# Side-chain replacements in a minibinder against cytolethal distending toxin protein C

The target is cytolethal distending toxin protein C from *Glaesserella*.

Target sequence: MLKRFTLLMTLGVCQFSLAETPPMPPAPTPTPSTYPDVVEIKPPVISLRSLNTGEPVSNRSYDRNDPREVQWRLVDVIVKNRRFVQFKVFDKEDRCLVGDGGTLPCGQTDTLFRLVPTDTGAFILTDPNTGKCLTSENYGSYGFQNCLRTSSAEPSNIPLKHLWIIAPPFGPSRLL

Starting binder sequence: GKTPEEKAKEELDKIADYFNENELPKKIRHKYMKKYKKIVKGFKKGESPKKVLKKAKKLLKKLKKEAEQ

Structure prediction before any mutation:
Amino acid sequence: MLKRFTLLMTLGVCQFSLAETPPMPPAPTPTPSTYPDVVEIKPPVISLRSLNTGEPVSNRSYDRNDPREVQWRLVDVIVKNRRFVQFKVFDKEDRCLVGDGGTLPCGQTDTLFRLVPTDTGAFILTDPNTGKCLTSENYGSYGFQNCLRTSSAEPSNIPLKHLWIIAPPFGPSRLL
Amino acid sequence: GKTPEEKAKEELDKIADYFNENELPKKIRHKYMKKYKKIVKGFKKGESPKKVLKKAKKLLKKLKKEAEQ
């Protein structure tokens, strides 16, 4: 008994599949129930903040007295086996952030971002069409600019203006 | 009742709504988004709300006119 299980454990990374070698039911063993029917669940609500200025990206005006203006749903999108993200207006079905400002329908390629992690825990967001970096400016302004490096010798030499934090939403968490 | 700040914010929101409700040609969108950002920057820097409101109204009027051509 023990010798048989020992041999099996040396051949695979199997866990402790011990003891129950009774006759298998005639029905095939069902696949693990790791494939529920596809259920549309809402992507999490987040704020997108510049590491440089601390200012959040707004879907309307600059004023943060209404926390809904700085709330986005972070959407994971796969296109041709490549991972992208979108920032969907939290209460709209089809309005997504565009890096030059404002929103477009989420089917537009101008709404796609490549999310690139860094060793600081912040992210670089690049335009898949141009390779440019989303770049913060003073007073909560932003846009795509050529990606800059402070030094080619340092892995974490990306300027703060290219770095972004995905953080909890501002204000009351009524939508979480 | 609305304050000058509230009126300015509302007018800026109308511009943002216009961008969101209309699929503009890229050249027009780029031109007017740049101008819009400049007005918002001035507002955040403390420019008079009455001046911001005037600028925003003029920008929205020009945007609508050019987009319809």

All structures and binding effects are computational predictions, not experimental measurements.

## F19T

Binder Phe19, in helix 1, only grazes target Thr103 and Leu104. The F19T variant is predicted to bind less strongly and is set aside. It has no reliable pose, and the faint original contacts do not explain the loss.

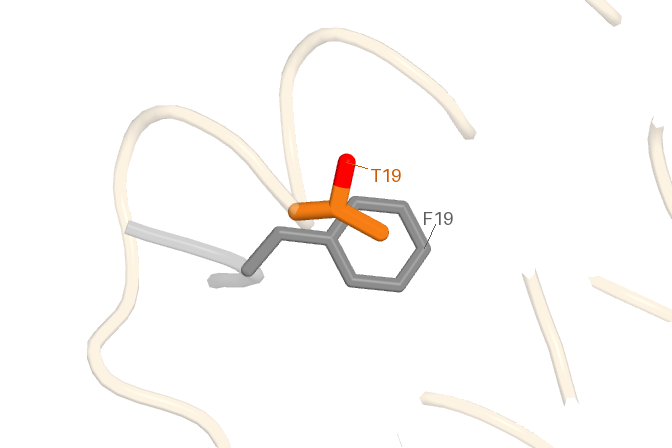
F19T, with the old side chain gray and the new one orange; target residues, blue elsewhere, are too distant to be drawn. Here and below, any dashes link polar atoms that lie close in one sampled model; some don't hold up in repeat predictions, and the text doesn't count them.

## K41F

Binder Lys41, in helix 2, rests against target Tyr139. What K41F does is boost predicted binding greatly, and this variant becomes the parent sequence. Phe41 still meets Tyr139, and pairing two aromatic rings plausibly improves packing, although the pose also shifts and other contacts change.

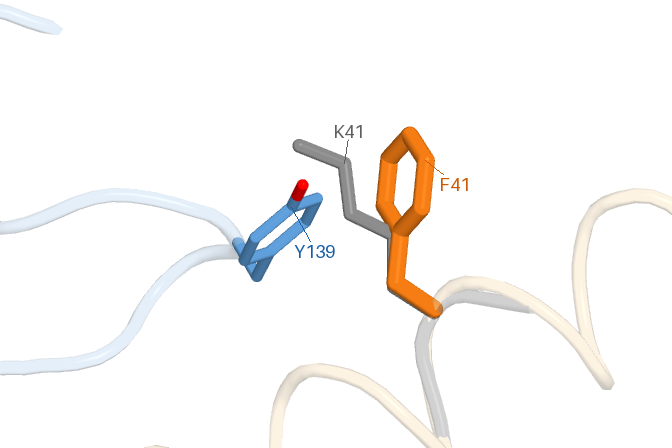
K41F beside target Tyr139, with the old binder laid onto the new pose.

## E23D

Glu23, in the binder's loop, hydrogen-bonds to target Gln108. E23D is predicted to impair binding severely. The shorter Asp23 pairs with target Arg95, but binder Lys26 loses target Asp127, and binder His30 loses hydrogen bonds to target Asp100 and Glu137. In this background, the losses apparently outweigh the new salt bridge.

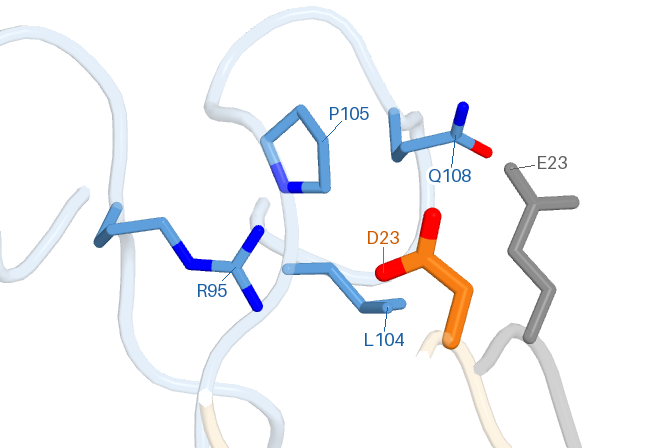
E23D with target Arg95, Leu104, Pro105 and Gln108.

## D13E+N22H+K26D+F41Y

Binder Asp13 hydrogen-bonds to target Ser61, Asn22 brushes target Leu104, Lys26 pairs with target Asp110 and Asp127, and Phe41 meets target Tyr139. With D13E+N22H+K26D+F41Y, the binder is expected to bind far less tightly. Asp26 now faces target Asp100, Asp110 and Asp127, making charge repulsion a likely contributor, though no replacement is isolated.

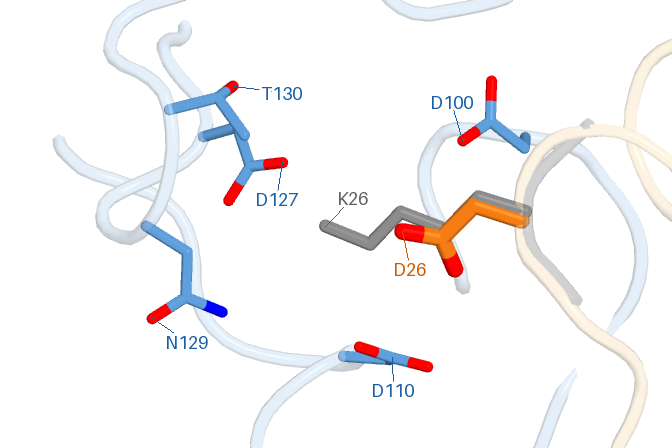
K26D among target Asp100, Asp110 and Asp127.

## A16S+M33R+K37S+F41I

Binder Ala16 grazes target Ser61, while Met33, Lys37 and Phe41 lie against target Gly101, Ser141 and Tyr139, respectively. A16S+M33R+K37S+F41I is highly unfavorable for predicted binding. No dependable pose emerges; disrupted packing along helix 2 is one possible cause.

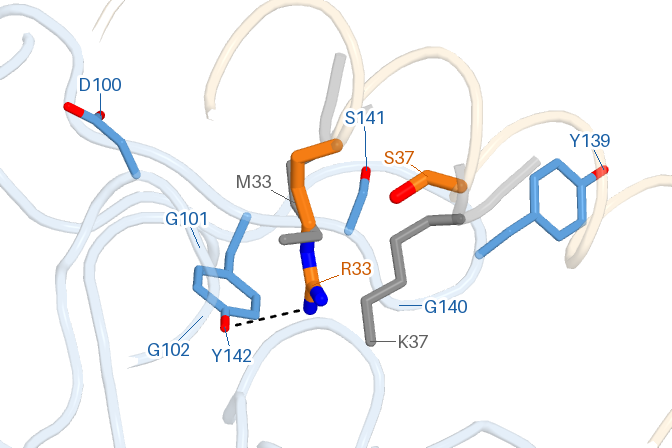
M33R and K37S near target Gly101, Tyr139 and Ser141.

## K44H

Binder Lys44, in helix 2, leans on target Tyr62 and Arg64. The K44H variant is predicted to bind less strongly. His44 hydrogen-bonds to the backbone of target Ser61 and Tyr62, but distant losses, including the salt bridge from binder Lys26 to target Asp127, may offset this.

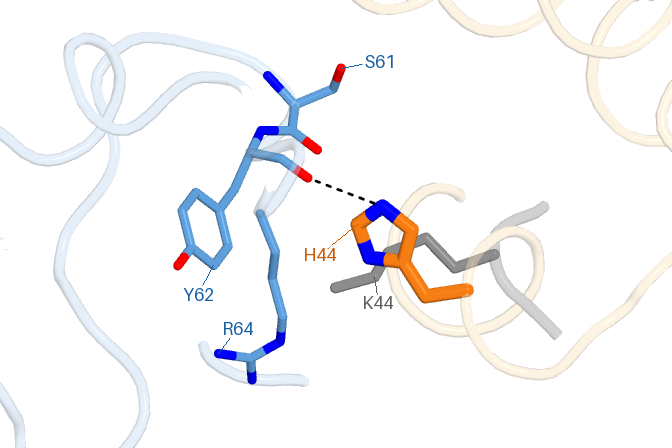
K44H with target Ser61, Tyr62 and Arg64.

## N20D

Binder Asn20, in helix 1, hydrogen-bonds with target Arg95 and Thr103. What N20D does is reduce computed binding. Asp20 forms salt bridges with target Lys92 and Arg95 but gives up Thr103, perhaps because a carboxylate cannot donate hydrogen bonds as the amide can.

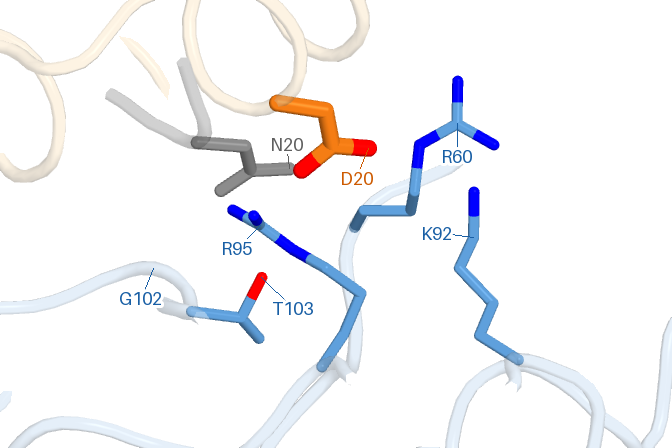
N20D with target Lys92, Arg95 and Thr103.

## D13G+K26R+M33V+K34G

Binder Asp13 contacts target Ser61, Lys26 pairs with target Asp110 and Asp127, and Met33 and Lys34 rest on target Gly101 and Glu137. D13G+K26R+M33V+K34G is predicted to impair binding severely. The binder cannot be placed reliably. Glycine and valine favor helices poorly, so a less stable scaffold may contribute.

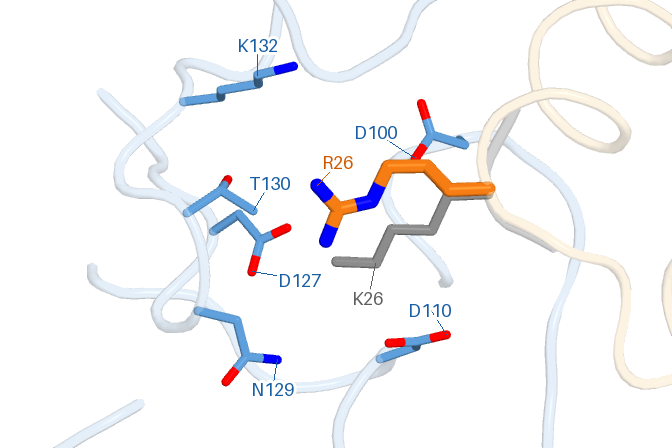
K26R near target Asp110 and Asp127, with the variant laid onto the earlier pose.

## F19Y+N20E+E23D+R29T

Binder Phe19 skims target Thr103 and Leu104, Asn20 bonds with target Arg95 and Thr103, Glu23 bonds with target Gln108, and Arg29 lies across target Val98, Asp100 and Gly101. With F19Y+N20E+E23D+R29T, the binder is expected to bind more tightly, and this becomes the parent sequence.

In a shifted pose, Tyr19 hydrogen-bonds to the backbone of target Asn59, Glu20 pairs with target Arg60, and Thr29 touches target Gly101. Asp23 pairs with target Arg95 and nestles against target Leu104 and Pro105. Matching acids to arginines plausibly helps, but no replacement can be credited individually. Since E23D alone was unfavorable, its effect may depend on its neighbors.

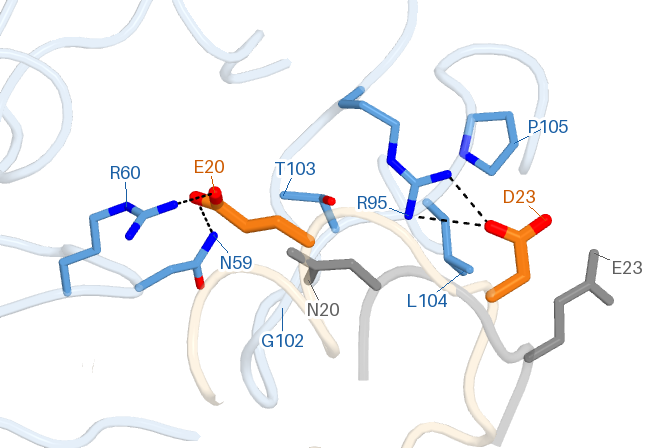
N20E and E23D with target Asn59, Arg60, Arg95, Leu104 and Pro105.

## Y19A+E20W+D23H+K38R

Binder Tyr19, Glu20, Asp23 and Lys38 engage target Asn59, Arg60, Arg95 and Tyr139, respectively. Y19A+E20W+D23H+K38R is strongly unfavorable for modelled binding. The pose is uncertain, possibly because acids that paired with the target's arginines are gone.

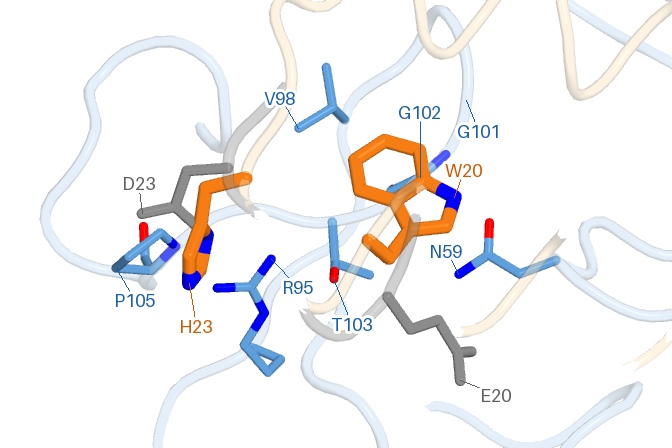
E20W and D23H near target Asn59, Arg95 and Pro105, with the variant laid onto the earlier pose.

## Y19S+K37S+F43W+K44D

Binder Tyr19 bonds to the target backbone at Asn59, Lys37 at Ser58 and Arg60, and Lys44 at Ser61; binder Phe43 has no consistent partner. The Y19S+K37S+F43W+K44D variant is predicted to bind much less strongly. No convincing pose remains, perhaps because shorter side chains cannot reach that backbone.

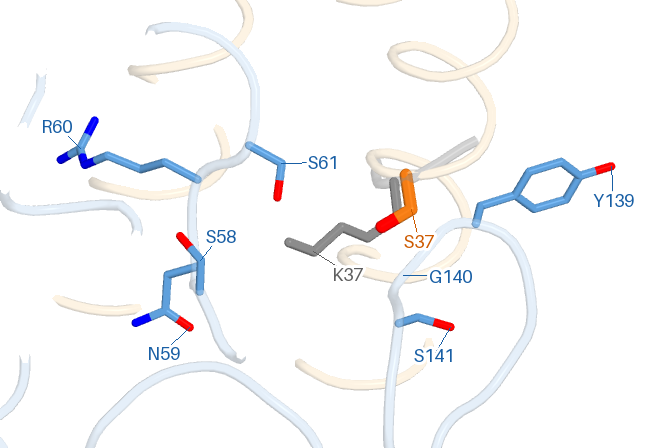
K37S near target Ser58, Arg60 and Tyr139, with the variant laid onto the earlier pose.

## F43R

Binder Phe43, in helix 2, makes no lasting target contact in the parent sequence. What F43R does is reduce predicted binding sharply. Arg43 bonds to the backbone of target Ser61 and Tyr62, but the pose moves, parting binder Tyr19 from target Asn59. The rearrangement seemingly costs more than it gains.

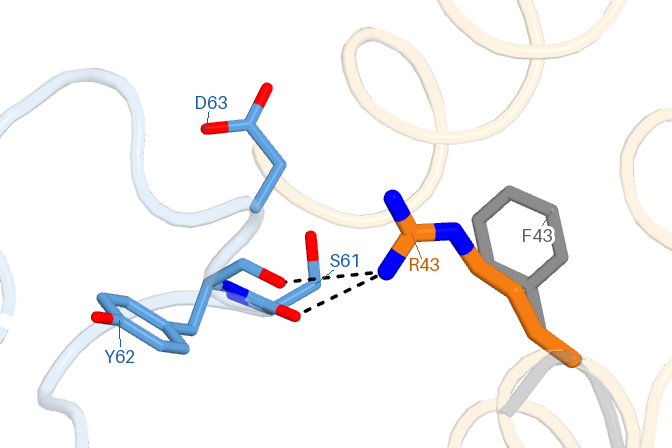
F43R with target Ser61, Tyr62 and Asp63, the old binder laid onto the new pose.

## D13Q

Binder Asp13, in helix 1, now forms a salt bridge with target Arg60. D13Q is expected to impair binding greatly. Neutral Gln13 bonds to target Ser61, and binder Ala16 and Asp17 also lose their Arg60 contacts, suggesting that the charge helps hold this cluster together.

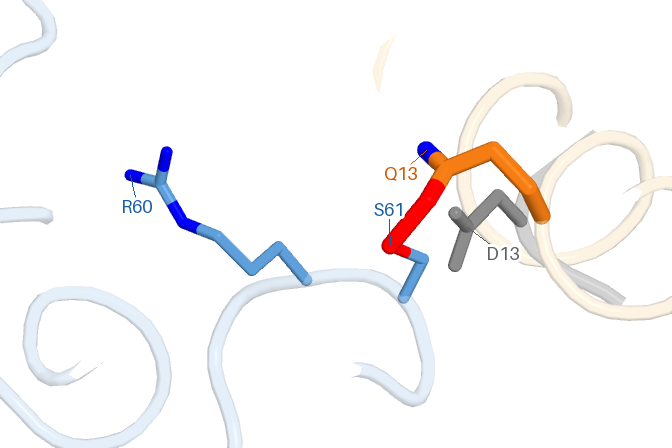
D13Q with target Arg60 and Ser61.

## V40G

Binder Val40, in helix 2, sits against target Ser61. With V40G, the binder is expected to bind far less tightly. Gly40 scarcely reaches the target, and binder Tyr19 and Glu20 lose their packing against target Asn59. Lost bulk and a more flexible helix are both plausible causes.

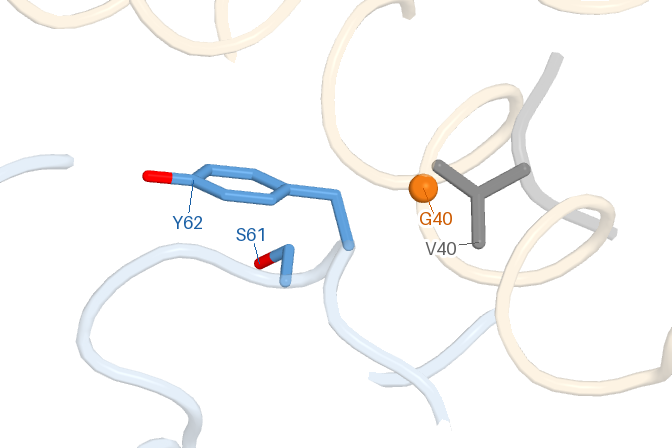
V40G with target Ser61 and Tyr62.

## E20Y+L24M+K37E+K38F

Binder Glu20 pairs with target Arg60, Leu24 brushes target Leu104, and Lys37 and Lys38 both contact target Tyr139. E20Y+L24M+K37E+K38F is highly unfavorable for computed binding. The pose is unresolved. Removing the salt bridge and Lys37's ability to donate hydrogen bonds to the target backbone may both matter.

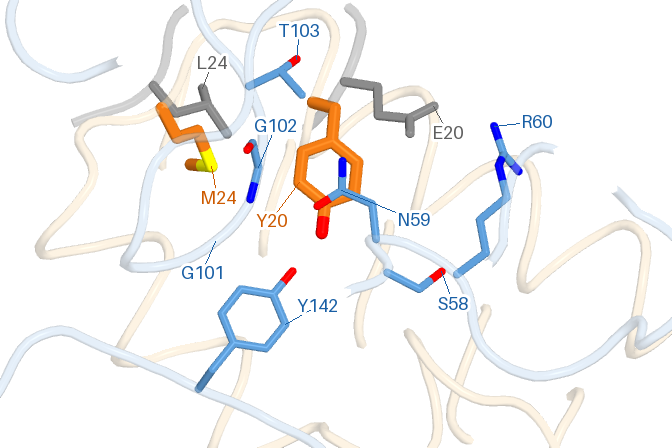
E20Y and L24M near target Asn59, Arg60 and Thr103, with the variant laid onto the earlier pose.

## D23P

Binder Asp23 engages target Arg95, Leu104 and Pro105. The D23P variant is predicted to bind much less strongly. Pro23 retains only a glancing contact with Leu104; it cannot form the salt bridge, and its rigid ring may distort the loop.

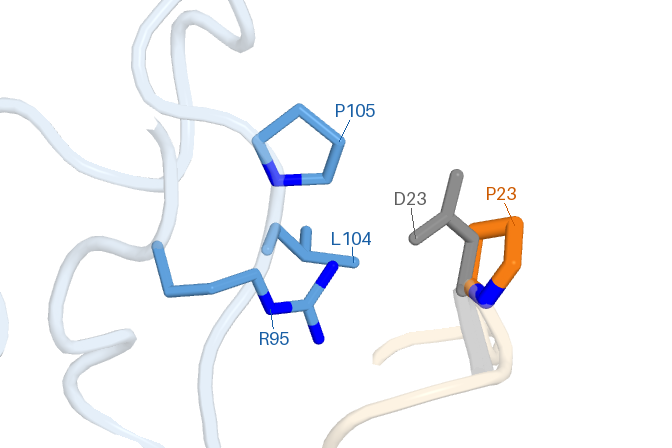
D23P with target Arg95, Leu104 and Pro105.

## A16G+E21D+T29R+K44H

Binder Ala16 rests on target Arg60, Glu21 grazes target Arg95, Thr29 touches target Gly101, and Lys44 bonds to the backbone of target Ser61. What A16G+E21D+T29R+K44H does is boost predicted binding, and the variant is retained.

Asp21 pairs with target Lys92, while the restored Arg29 lies against target Val98 and pairs with target Asp100 and Asp110. His44 bonds to the backbone of target Ser61 and Tyr62, and Gly16 hardly contacts the target. The added salt bridges may explain the gain, but the contributions are not separable, and K44H alone was unfavorable in an earlier parent sequence.

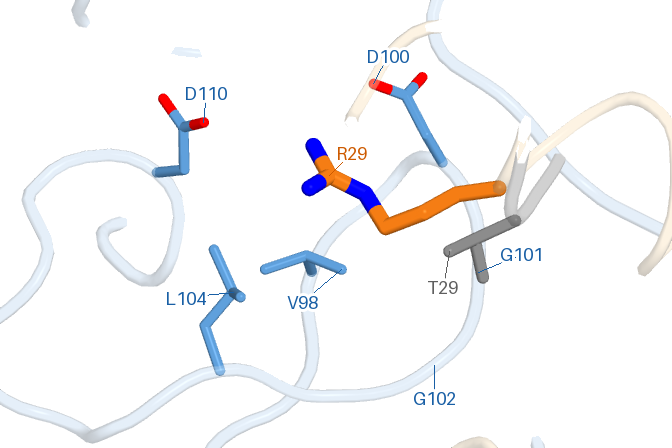
T29R with target Val98, Asp100 and Asp110.

## The resulting design and the target's preferences

The best design overall carries A16G+F19Y+N20E+E21D+E23D+K41F+K44H and is predicted to bind far more strongly than the starting binder.

Final sequence: GKTPEEKAKEELDKIGDYYEDNDLPKKIRHKYMKKYKKIVFGFHKGESPKKVLKKAKKLLKKLKKEAEQ

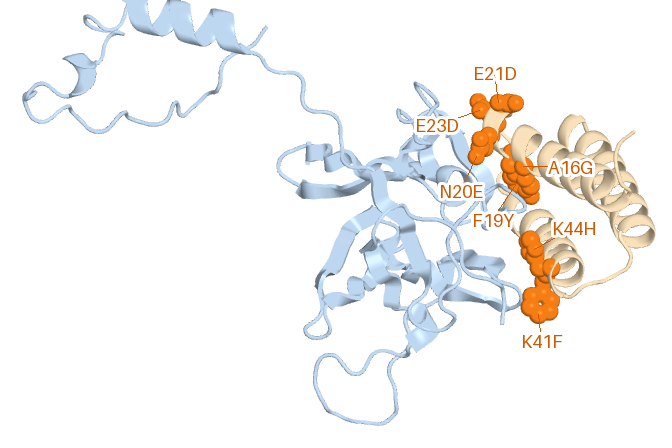
The final complex, with the target pale blue, the binder pale orange and side chains that differ from the start as orange spheres.

On binder helix 2, the predictions favor phenylalanine at position 41 against target Tyr139, the only gain traced to a single replacement, and valine's bulk at 40 against target Ser61. Binder Arg29 beside target Asp100 and Asp110, Met33 on target Gly101, and Lys37 reaching the target backbone also carry the modelled interface, though their support comes from combined replacements.

On binder helix 1 and the loop, the predictions favor acids at positions 17, 20, 21 and 23, facing target Arg60, Lys92 and Arg95, along with aspartate at 13 and an aromatic ring at 19. Reach and context appear to matter: Glu20 and Asp23 succeed within a combination, whereas N20D and E23D each lower predicted binding alone.

The predictions argue against glycine at binder position 40, proline at 23, arginine at 43 and, less directly, an acid at 26 or loss of Lys37. They favor new contacts that fit the surrounding interface, since an added hydrogen bond or salt bridge often comes with losses elsewhere.